Biochemist: The target is a single-strand DNA-binding protein from Dermacoccaceae: MTTTPPPDTLVHCNEVHLIGVVRAEPEVRTLPSGDEIVALRVAVERAAADRRSARSPRSDLFDVTCFSAATRRTGRSLADGDLVELRGAMRRNVRRGPGGVTSRMDLEARTLSRRSPRRSAG

The starting binder is an antibody Fv: VH: EVQLVQSGAEVKKPGESLKISCKASGYSFIYYSIGWVRQMPGKGLEWMGIIRPYESVTRYSPSFQGQVTISADKSISTAYLQWSSLKASDTAMYYCARDRIQLNAFRYWGQGTLVTVSS VL: DIQMTQSPSSLSASVGDRVTITCQASQDISYYLNWYQQKPGKAPKLLIYDAKNRHTGVPSRFSGSGSGTDFTLTISSLQPEDIATYYCQQGYDRYVYTFGQGTKVEIK

Predicted structure:
């Protein structure tokens, strides 16, 4: 197996990979530009390796935004309790002013896939 | 169908403790924030703080830090606002409100709890 | 912390008048500005979210505009049922909800 990285072709990387459970109902939202997005909330259990003593799992709750037609379509179809897999990028908007620094961290979905079975509809 | 039902009006004396409640229904309680808002008689709305029940994270406005305790009981979908020692200046209407995911907007509001603190 | 300043503090206008209320943030908050209506004796209601989007059921005479630090709520033709106090609120900072001091609107 090769473990040596390329010595001189360092590519910048901003990639997040999550597998987790949708919590709360996805919301469709209109931006001031008129564009639509889908807002998701995804819970992800921490790996056992991230805890010395794991008597109960700890989970993180992430806010995820879907901008593309493909991720918005998938996002609209999801419900609380669905298992999903996503890849995305972290976005940070930093503002500086007389009162100090404020920022928002956003997770933008690039791909979004349902991994739970589809629910039966009437 | 989303409802926030607050406990009834309270009449108390200075120095007494108080815990008022906000019972949520019609949605998955632990995955949304609940905020508390004070409105003193004839005055505007003041954000006191919020709780995110899933993470057990509480954030207070600087004006209310150390003055009140915000908590929740996940098993009964209820948020609380609590004083250990009331002052006359705590006389006000208190609202609970649920936010929207990702953008901090109070979409649903309780009916309010009037707290009167007088000698 | 982000401060929100509304203007005017109160106003009186006639039915049919165009009413404008402004809200200024102490720093750039992008479009994360919400407006609430509170009628006498009632809990507040969400009116406008994200600077310009009307909440479900809000009449079209209500509109919001602005971005950055300066925001406006406009009532294009004031109606008797619009007697209320209007509040702006910033939602830019995570976990923080800051209200303006309110604008009381009355009918002459």
């Amino acid at each position: 197996m090769t473990t040596t990285p390329p010595p001189d072709t360092l590519v910048h990387c901003n990639e997040v990979h999550l597998i987790g459970v949708v919590r709360a109902e996805p919301e469709v939202r209109t931006l001031p530009s008129g564009d639509e997005i889908v807002a998701l909330r995804v819970a992800v259990e921490r790996a056992a390796a991230d805890r010395r003593s794991a008597r109960s799992p700890r989970s993180d709750l992430f806010d995820v935004t879907c901008f593309s037609a493909a991720t918005r379509r998938t996002g609209r179809s999801l419900a609380d309790g669905d298992l999903v897999e996503l890849r995305g990028a972290m976005r940070r908007n930093v503002r500086r002013g007389p009162g100090g620094v404020t920022s928002r961290m956003d997770l933008e979905a690039r791909t979004l896939s349902r991994r739970s079975p589809r629910r039966s509809a009437g | 169908e989303v409802q926030l039902v607050q406990s009834g009006a309270e009449v108390k004396k200075p120095g007494e403790s108080l815990k008022i409640s906000c019972k949520a229904s019609g949605y998955s309680f632990i995955y949304y924030s609940i905020g508390w808002v004070r409105q003193m008689p004839g005055k505007g709305l003041e954000w006191m703080g919020i709780i995110r029940p899933y993470e057990s994270v509480t954030r207070y406005s600087p004006s209310f830090q150390g003055q009140v305790t915000i908590s929740a009981d996940k098993s009964i979908s209820t948020a609380y606002l609590q004083w250990s020692s009331l002052k006359a200046s705590d006389t006000a209407m208190y609202y609970c409100a649920r936010d929207r995911i990702q953008l901090n907007a109070f979409r649903y509001w309780g009916q309010g709890t009037l707290v009167t603190v007088s000698s | 912390d982000i401060q929100m300043t509304q203007s005017p503090s109160s106003l009186s206008a006639s039915v049919g008048d165009r009413v404008t209320i402004t809200c200024q943030a102490s720093q750039d908050i992008s479009y994360y500005l919400n407006w609430y209506q509170q009628k006498p004796g009632k809990a507040p209601k969400l009116l406008i979210y994200d600077a310009k989007n009307r909440h479900t059921g809000v009449p079209s005479r209500f509109s919001g505009s602005g971005s950055g630090t300066d925001f406006t709520l406009t009532i294009s033709s004031l109606q008797p049922e619009d007697i209320a106090t209007y509040y702006c609120q910033q939602g830019y900072d995570r976990y923080v909800y800051t209200f303006g001091q309110g604008t009381k609107v009355e009918i002459k």

Where do they meet?

Structural biologist: Mostly on target strands, where Arg29, Arg41, Arg95 and Arg104 lie among acidic residues and nonpolar ones such as Ala39 and Leu61. All structures and binding outcomes here are computed, not measured. Binder residues carry VH or VL, and unprefixed residues are the target's. Numbering runs sequentially along each chain.

Biochemist: What does the first step, VL Y92F, do?

Structural biologist: It ranks better and becomes the working design. In CDR-L3, the tyrosine rests against Arg95 and Thr102. Phenylalanine also reaches Asn93, Ser103 and Arg104, and its backbone hydrogen-bonds to Arg104. Losing the hydroxyl may let the ring settle more closely.

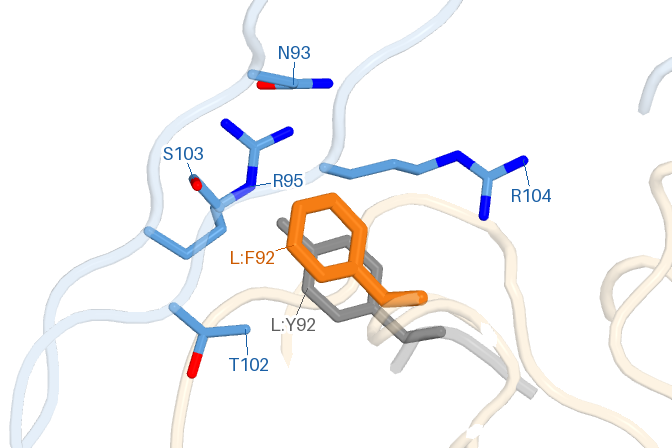
VL Y92F, with the old side chain gray, the new one orange, and target residues including Arg95 and Arg104 blue. Each close-up shows one of several predicted models, with close polar atoms joined by dashes; a bond that most other predictions lack is treated as absent in the text.

Biochemist: And VH Y54F+Q102M with VL R94Y?

Structural biologist: That is far more likely to bind, by the model, and all three carry forward. The pose shifts. VL Tyr94 gives up arginine's salt bridges to Asp63 and Asp106 but removes a like charge beside Arg104, lying along Asn93, Arg95 and Thr102 through Arg104. VH Met102, in CDR-H3, loses glutamine's hydrogen bond to Thr65 and extends its packing to Val64, Arg104 and Asp106. VH Phe54, in CDR-H2, stays against Leu61 but stops hydrogen-bonding to Ser59. Broader packing may explain the gain, though no single substitution can be credited.

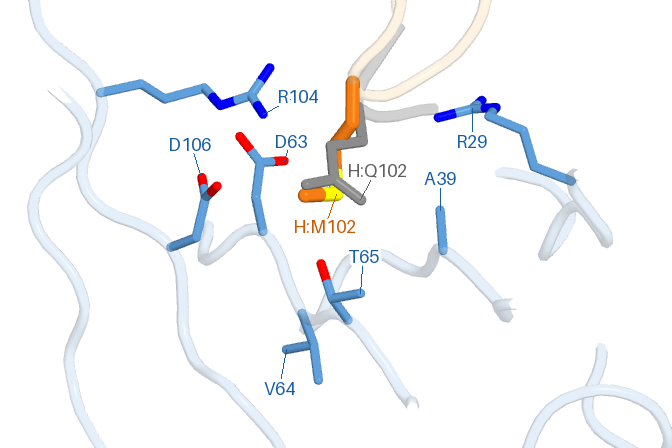
VH Q102M among target Ala39, Asp63, Val64, Thr65 and Asp106.

Biochemist: How about VH I101D?

Structural biologist: It ranks worse. Isoleucine sits against Glu27, Ala39, Leu40 and Arg41. Aspartate forms a salt bridge to Arg41 but surrenders that packing, which is apparently worth more than the charge pair.

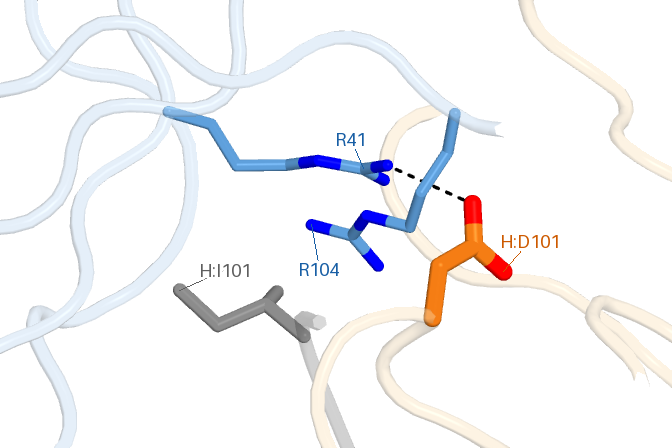
VH I101D near target Arg41 and Arg104, with the old binder laid onto the new pose.

Biochemist: What happens with VL F92L?

Structural biologist: Binding is less likely, by the model. Leucine keeps the packing and backbone hydrogen bond with Arg95, so its own contacts don't explain the drop. Nearby VL Tyr94 loses its Asn93 contact and backbone bond to Thr102, suggesting an indirect effect.

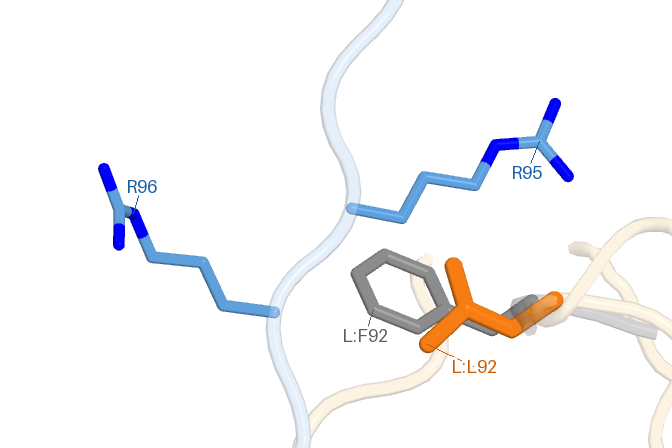
VL F92L beside target Arg95 and Arg96.

Biochemist: And VL N53V, in CDR-L2?

Structural biologist: It ranks about the same and isn't kept. A hydrogen bond to the Thr30 backbone gives way to nonpolar contact with Thr30 and Pro32, seemingly an even trade.

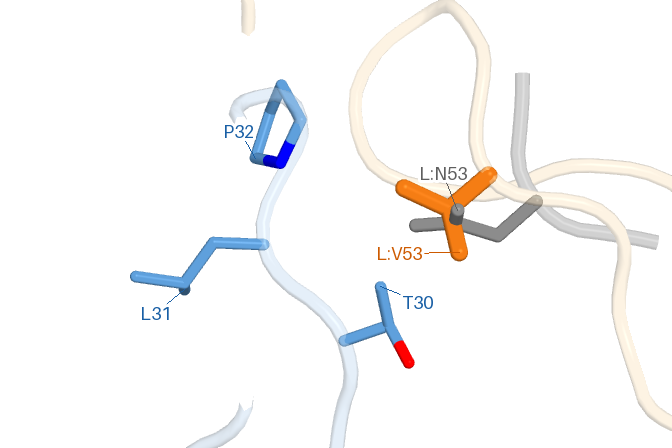
VL N53V beside target Thr30, Leu31 and Pro32.

Biochemist: What if VH D99L+R100Q accompanies VL N53V?

Structural biologist: The ranking hardly moves, so the working design stands. VH Gln100 hydrogen-bonds to Glu27 where arginine makes a salt bridge, and it removes a positive charge near Arg29. Those effects may cancel. VH position 99 has no consistent target contact either way, and VL Val53 again meets Thr30 and Pro32.

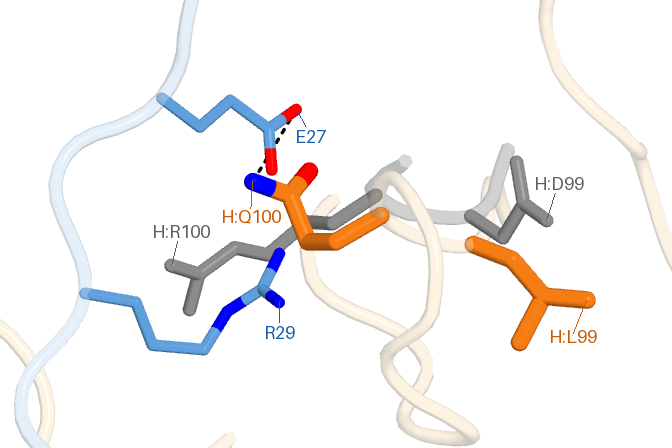
VH D99L+R100Q with target Glu27 and Arg29.

Biochemist: How does VH Y31L+F54E+L103F fare?

Structural biologist: It ranks far worse. VH Leu31, in CDR-H1, still touches Arg23 but cannot make tyrosine's hydrogen bond to it. VH Glu54 only grazes Ser59, whereas phenylalanine covers Ser59, Asp60 and Leu61. VH Phe103 meets Arg29 as leucine does. A carboxylate plausibly suits the Asp60 and Leu61 patch poorly, but this step doesn't isolate it.

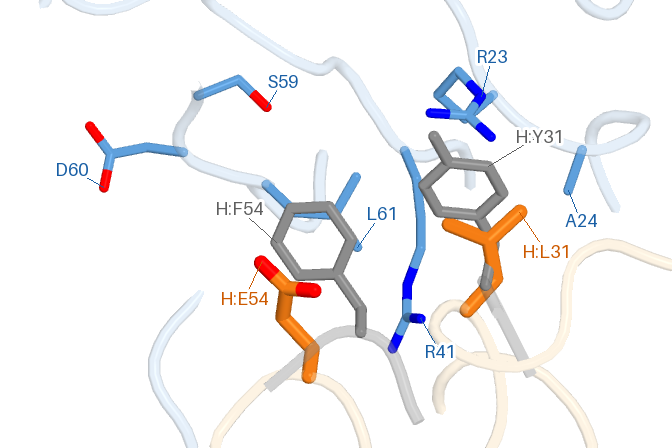
VH Y31L+F54E with target Arg23, Ser59, Asp60 and Leu61.

Biochemist: What about VL Y94Q?

Structural biologist: By the model, it is far less likely to bind. Tyrosine spans the strands carrying Arg95 and Thr102 and hydrogen-bonds to both residues. Glutamine only leans on Arg104 and bonds to the Met105 backbone, and the pose shifts. This surface seems to need a broad ring.

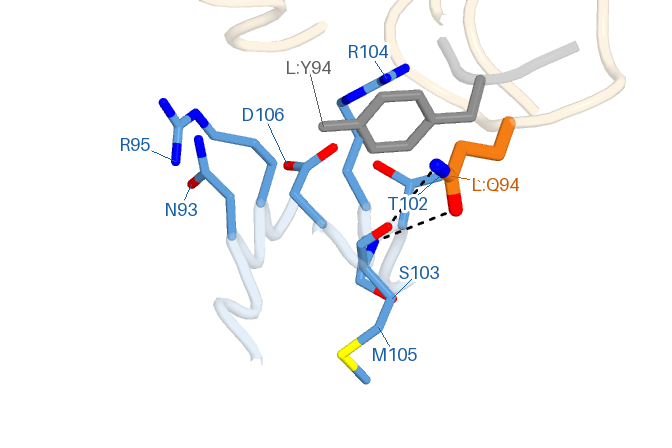
VL Y94Q with target Arg95, Thr102, Arg104 and Met105.

Biochemist: And VH Y32I with VL Y31M+Y49I+F92L?

Structural biologist: That ranks far worse. It removes aromatic rings that, in the working design, touch Ala24, Pro32, Arg29 and Arg95, respectively. The model cannot place this binder reliably, so there are no new contacts to interpret.

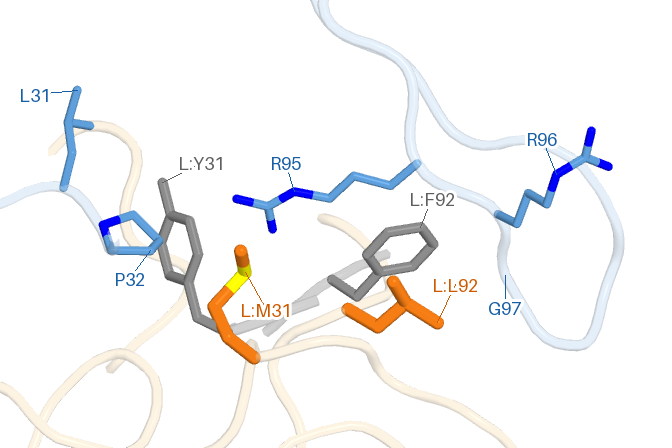
VL Y31M+F92L with target Leu31, Pro32, Arg95 and Arg96.

Biochemist: What comes of VH Y32L+I101V with VL Y32D?

Structural biologist: Binding is much less likely, by the model. VH Leu32 only brushes Ala24 and Arg41, losing tyrosine's hydrogen bond to the Glu25 backbone. The shorter VH Val101 retains just Arg41. VL Asp32, in CDR-L1, replaces tyrosine's packing and hydrogen bond on Arg95 with salt bridges to Arg29 and Arg95. Again, new charge pairs don't appear to repay lost packing.

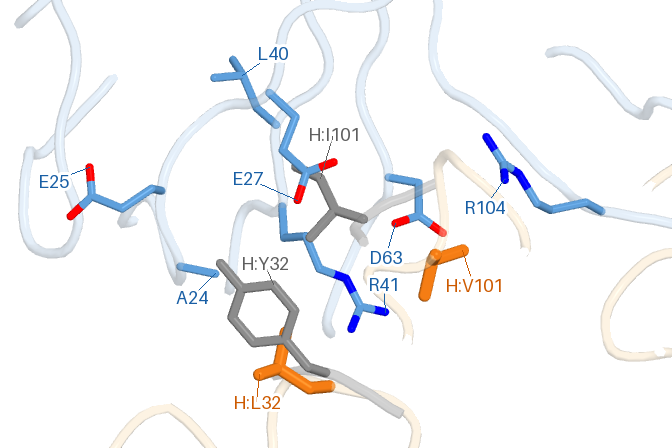
VH Y32L+I101V with target Ala24, Glu25, Leu40 and Arg41.

Biochemist: And VH Y32L alone?

Structural biologist: It ranks worse. Leucine keeps the Ala24 contact but loses the bond to Glu25, while VH Ile101 slips off Leu40. Tyrosine may help seat the neighboring loop. The smaller penalty suggests that the other substitutions add to the previous step's loss.

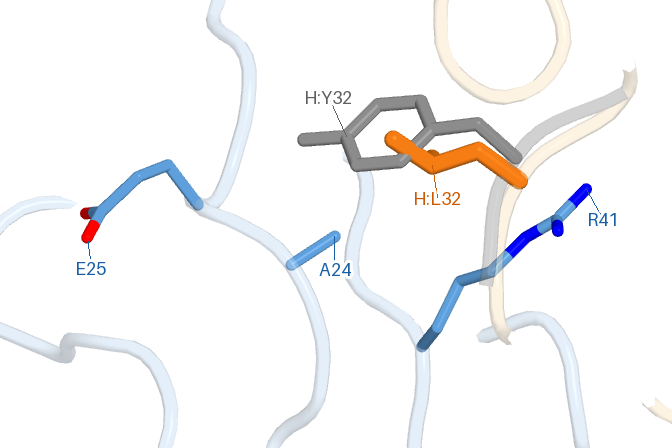
VH Y32L near target Ala24, Glu25 and Arg41.

Biochemist: What about VH F54Y+I101F with VL Y94W?

Structural biologist: This combination ranks far worse. VH Tyr54 bonds to the Ser59 backbone but packs against Leu61 alone. VH Phe101 and VL Trp94 cover the same residues as their predecessors, yet the former loses a backbone hydrogen bond to Arg29 and the latter its bonds to Arg95 and Thr102. Added bulk may disturb the fit, but the contacts single out no culprit.

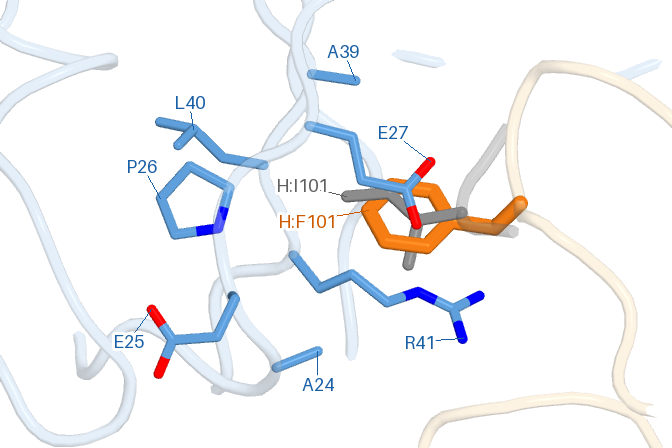
VH I101F against target Glu27, Ala39, Leu40 and Arg41.

Biochemist: How does VH R100Q with VL Y49I+N53V+Y97W do?

Structural biologist: It is more likely to bind, by the model, and becomes the working design. VH Gln100 hydrogen-bonds to Glu27 without putting a like charge near Arg29, and VL Val53 rests on Thr30 and Pro32. Framework VL Ile49 loses tyrosine's Arg29 contact, and VL position 97 has no lasting contact before or after. Elsewhere, VL Gly91 gains a backbone bond to Arg95 and VL Tyr95 reaches Thr102. Since VH R100Q and VL N53V make little difference in earlier steps, the other two may help indirectly, though neither is tested alone.

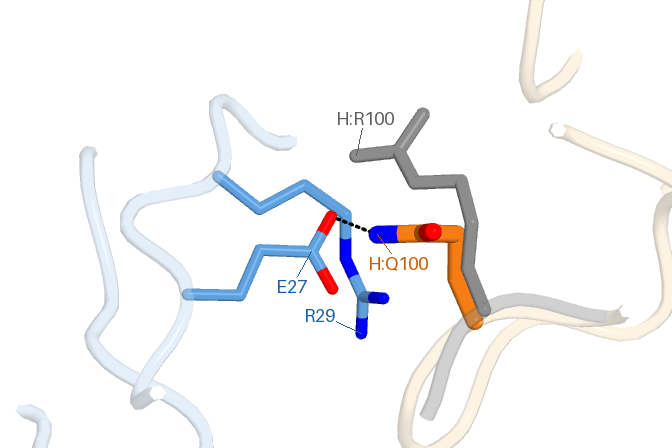
VH R100Q beside target Glu27 and Arg29.

Biochemist: And VH N104W with VL V53L+G91E+Y94E?

Structural biologist: It ranks much worse. VH Trp104 settles against Arg104, VL Leu53 adds Leu31, and VL Glu91 keeps the backbone bond to Arg95. But VL Glu94 retains only Arg104 from tyrosine's wide footprint. That echoes glutamine at this position and is a likely contributor.

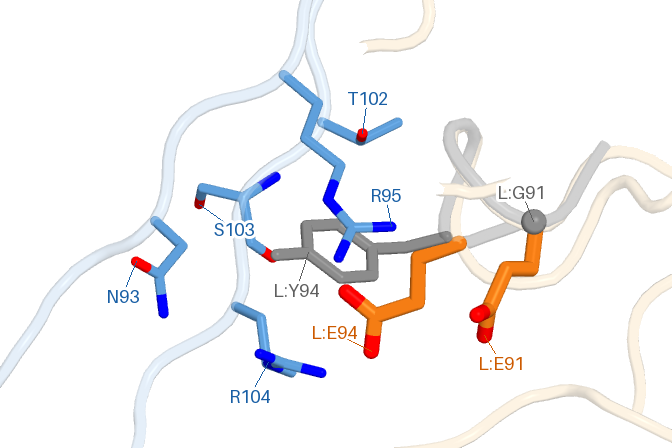
VL G91E+Y94E with target Asn93, Arg95, Thr102 and Arg104.

Biochemist: What does VL Y94W do by itself?

Structural biologist: It is about as likely to bind, by the model, so tyrosine stays. Tryptophan covers the same patch plus Val94, without the hydrogen bonds, suggesting that aromatic coverage matters most here. It also points toward VH F54Y+I101F as the trouble in the earlier combination, although the background differs.

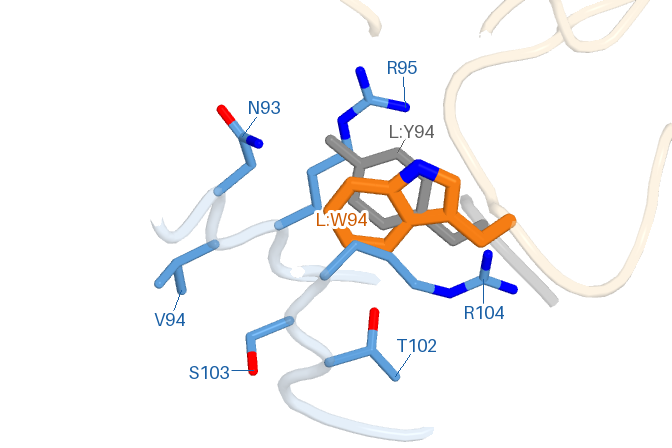
VL Y94W against target Asn93, Val94, Arg95 and Arg104.

Biochemist: Which design is best overall?

Structural biologist: The one carrying VH Y54F+R100Q+Q102M and VL Y49I+N53V+Y92F+R94Y+Y97W. It ranks far better than the start, with a confidently predicted interface: VH: EVQLVQSGAEVKKPGESLKISCKASGYSFIYYSIGWVRQMPGKGLEWMGIIRPFESVTRYSPSFQGQVTISADKSISTAYLQWSSLKASDTAMYYCARDQIMLNAFRYWGQGTLVTVSS VL: DIQMTQSPSSLSASVGDRVTITCQASQDISYYLNWYQQKPGKAPKLLIIDAKVRHTGVPSRFSGSGSGTDFTLTISSLQPEDIATYYCQQGFDYYVWTFGQGTKVEIK

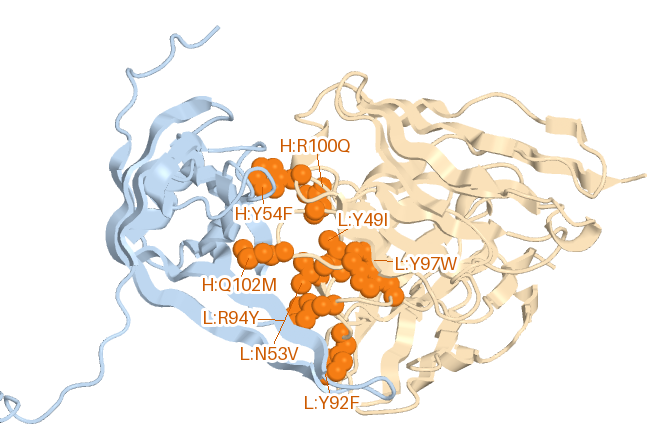
The final complex, with the target pale blue, the binder pale orange, and side chains that differ from the start as orange spheres.

Biochemist: So what does this target want from a binder?

Structural biologist: The predictions favor broad packing across its strands, despite their many charges. The clearest preference is an aromatic at VL 94, tyrosine or tryptophan, lying over Arg95 and Thr102 through Arg104. They also favor phenylalanine over tyrosine or leucine at VL 92, isoleucine at VH 101 against Ala39 through Arg41, and tyrosine at VH 32 beside Ala24. VH Phe54 and VH Met102 supply nonpolar contact and VH Gln100 an uncharged partner for Glu27, though their support comes only from combinations. The predictions argue against flexible polar side chains at VL 94, stripping rings from the interface, and trading well-packed residues for acids merely to pair with the target's arginines.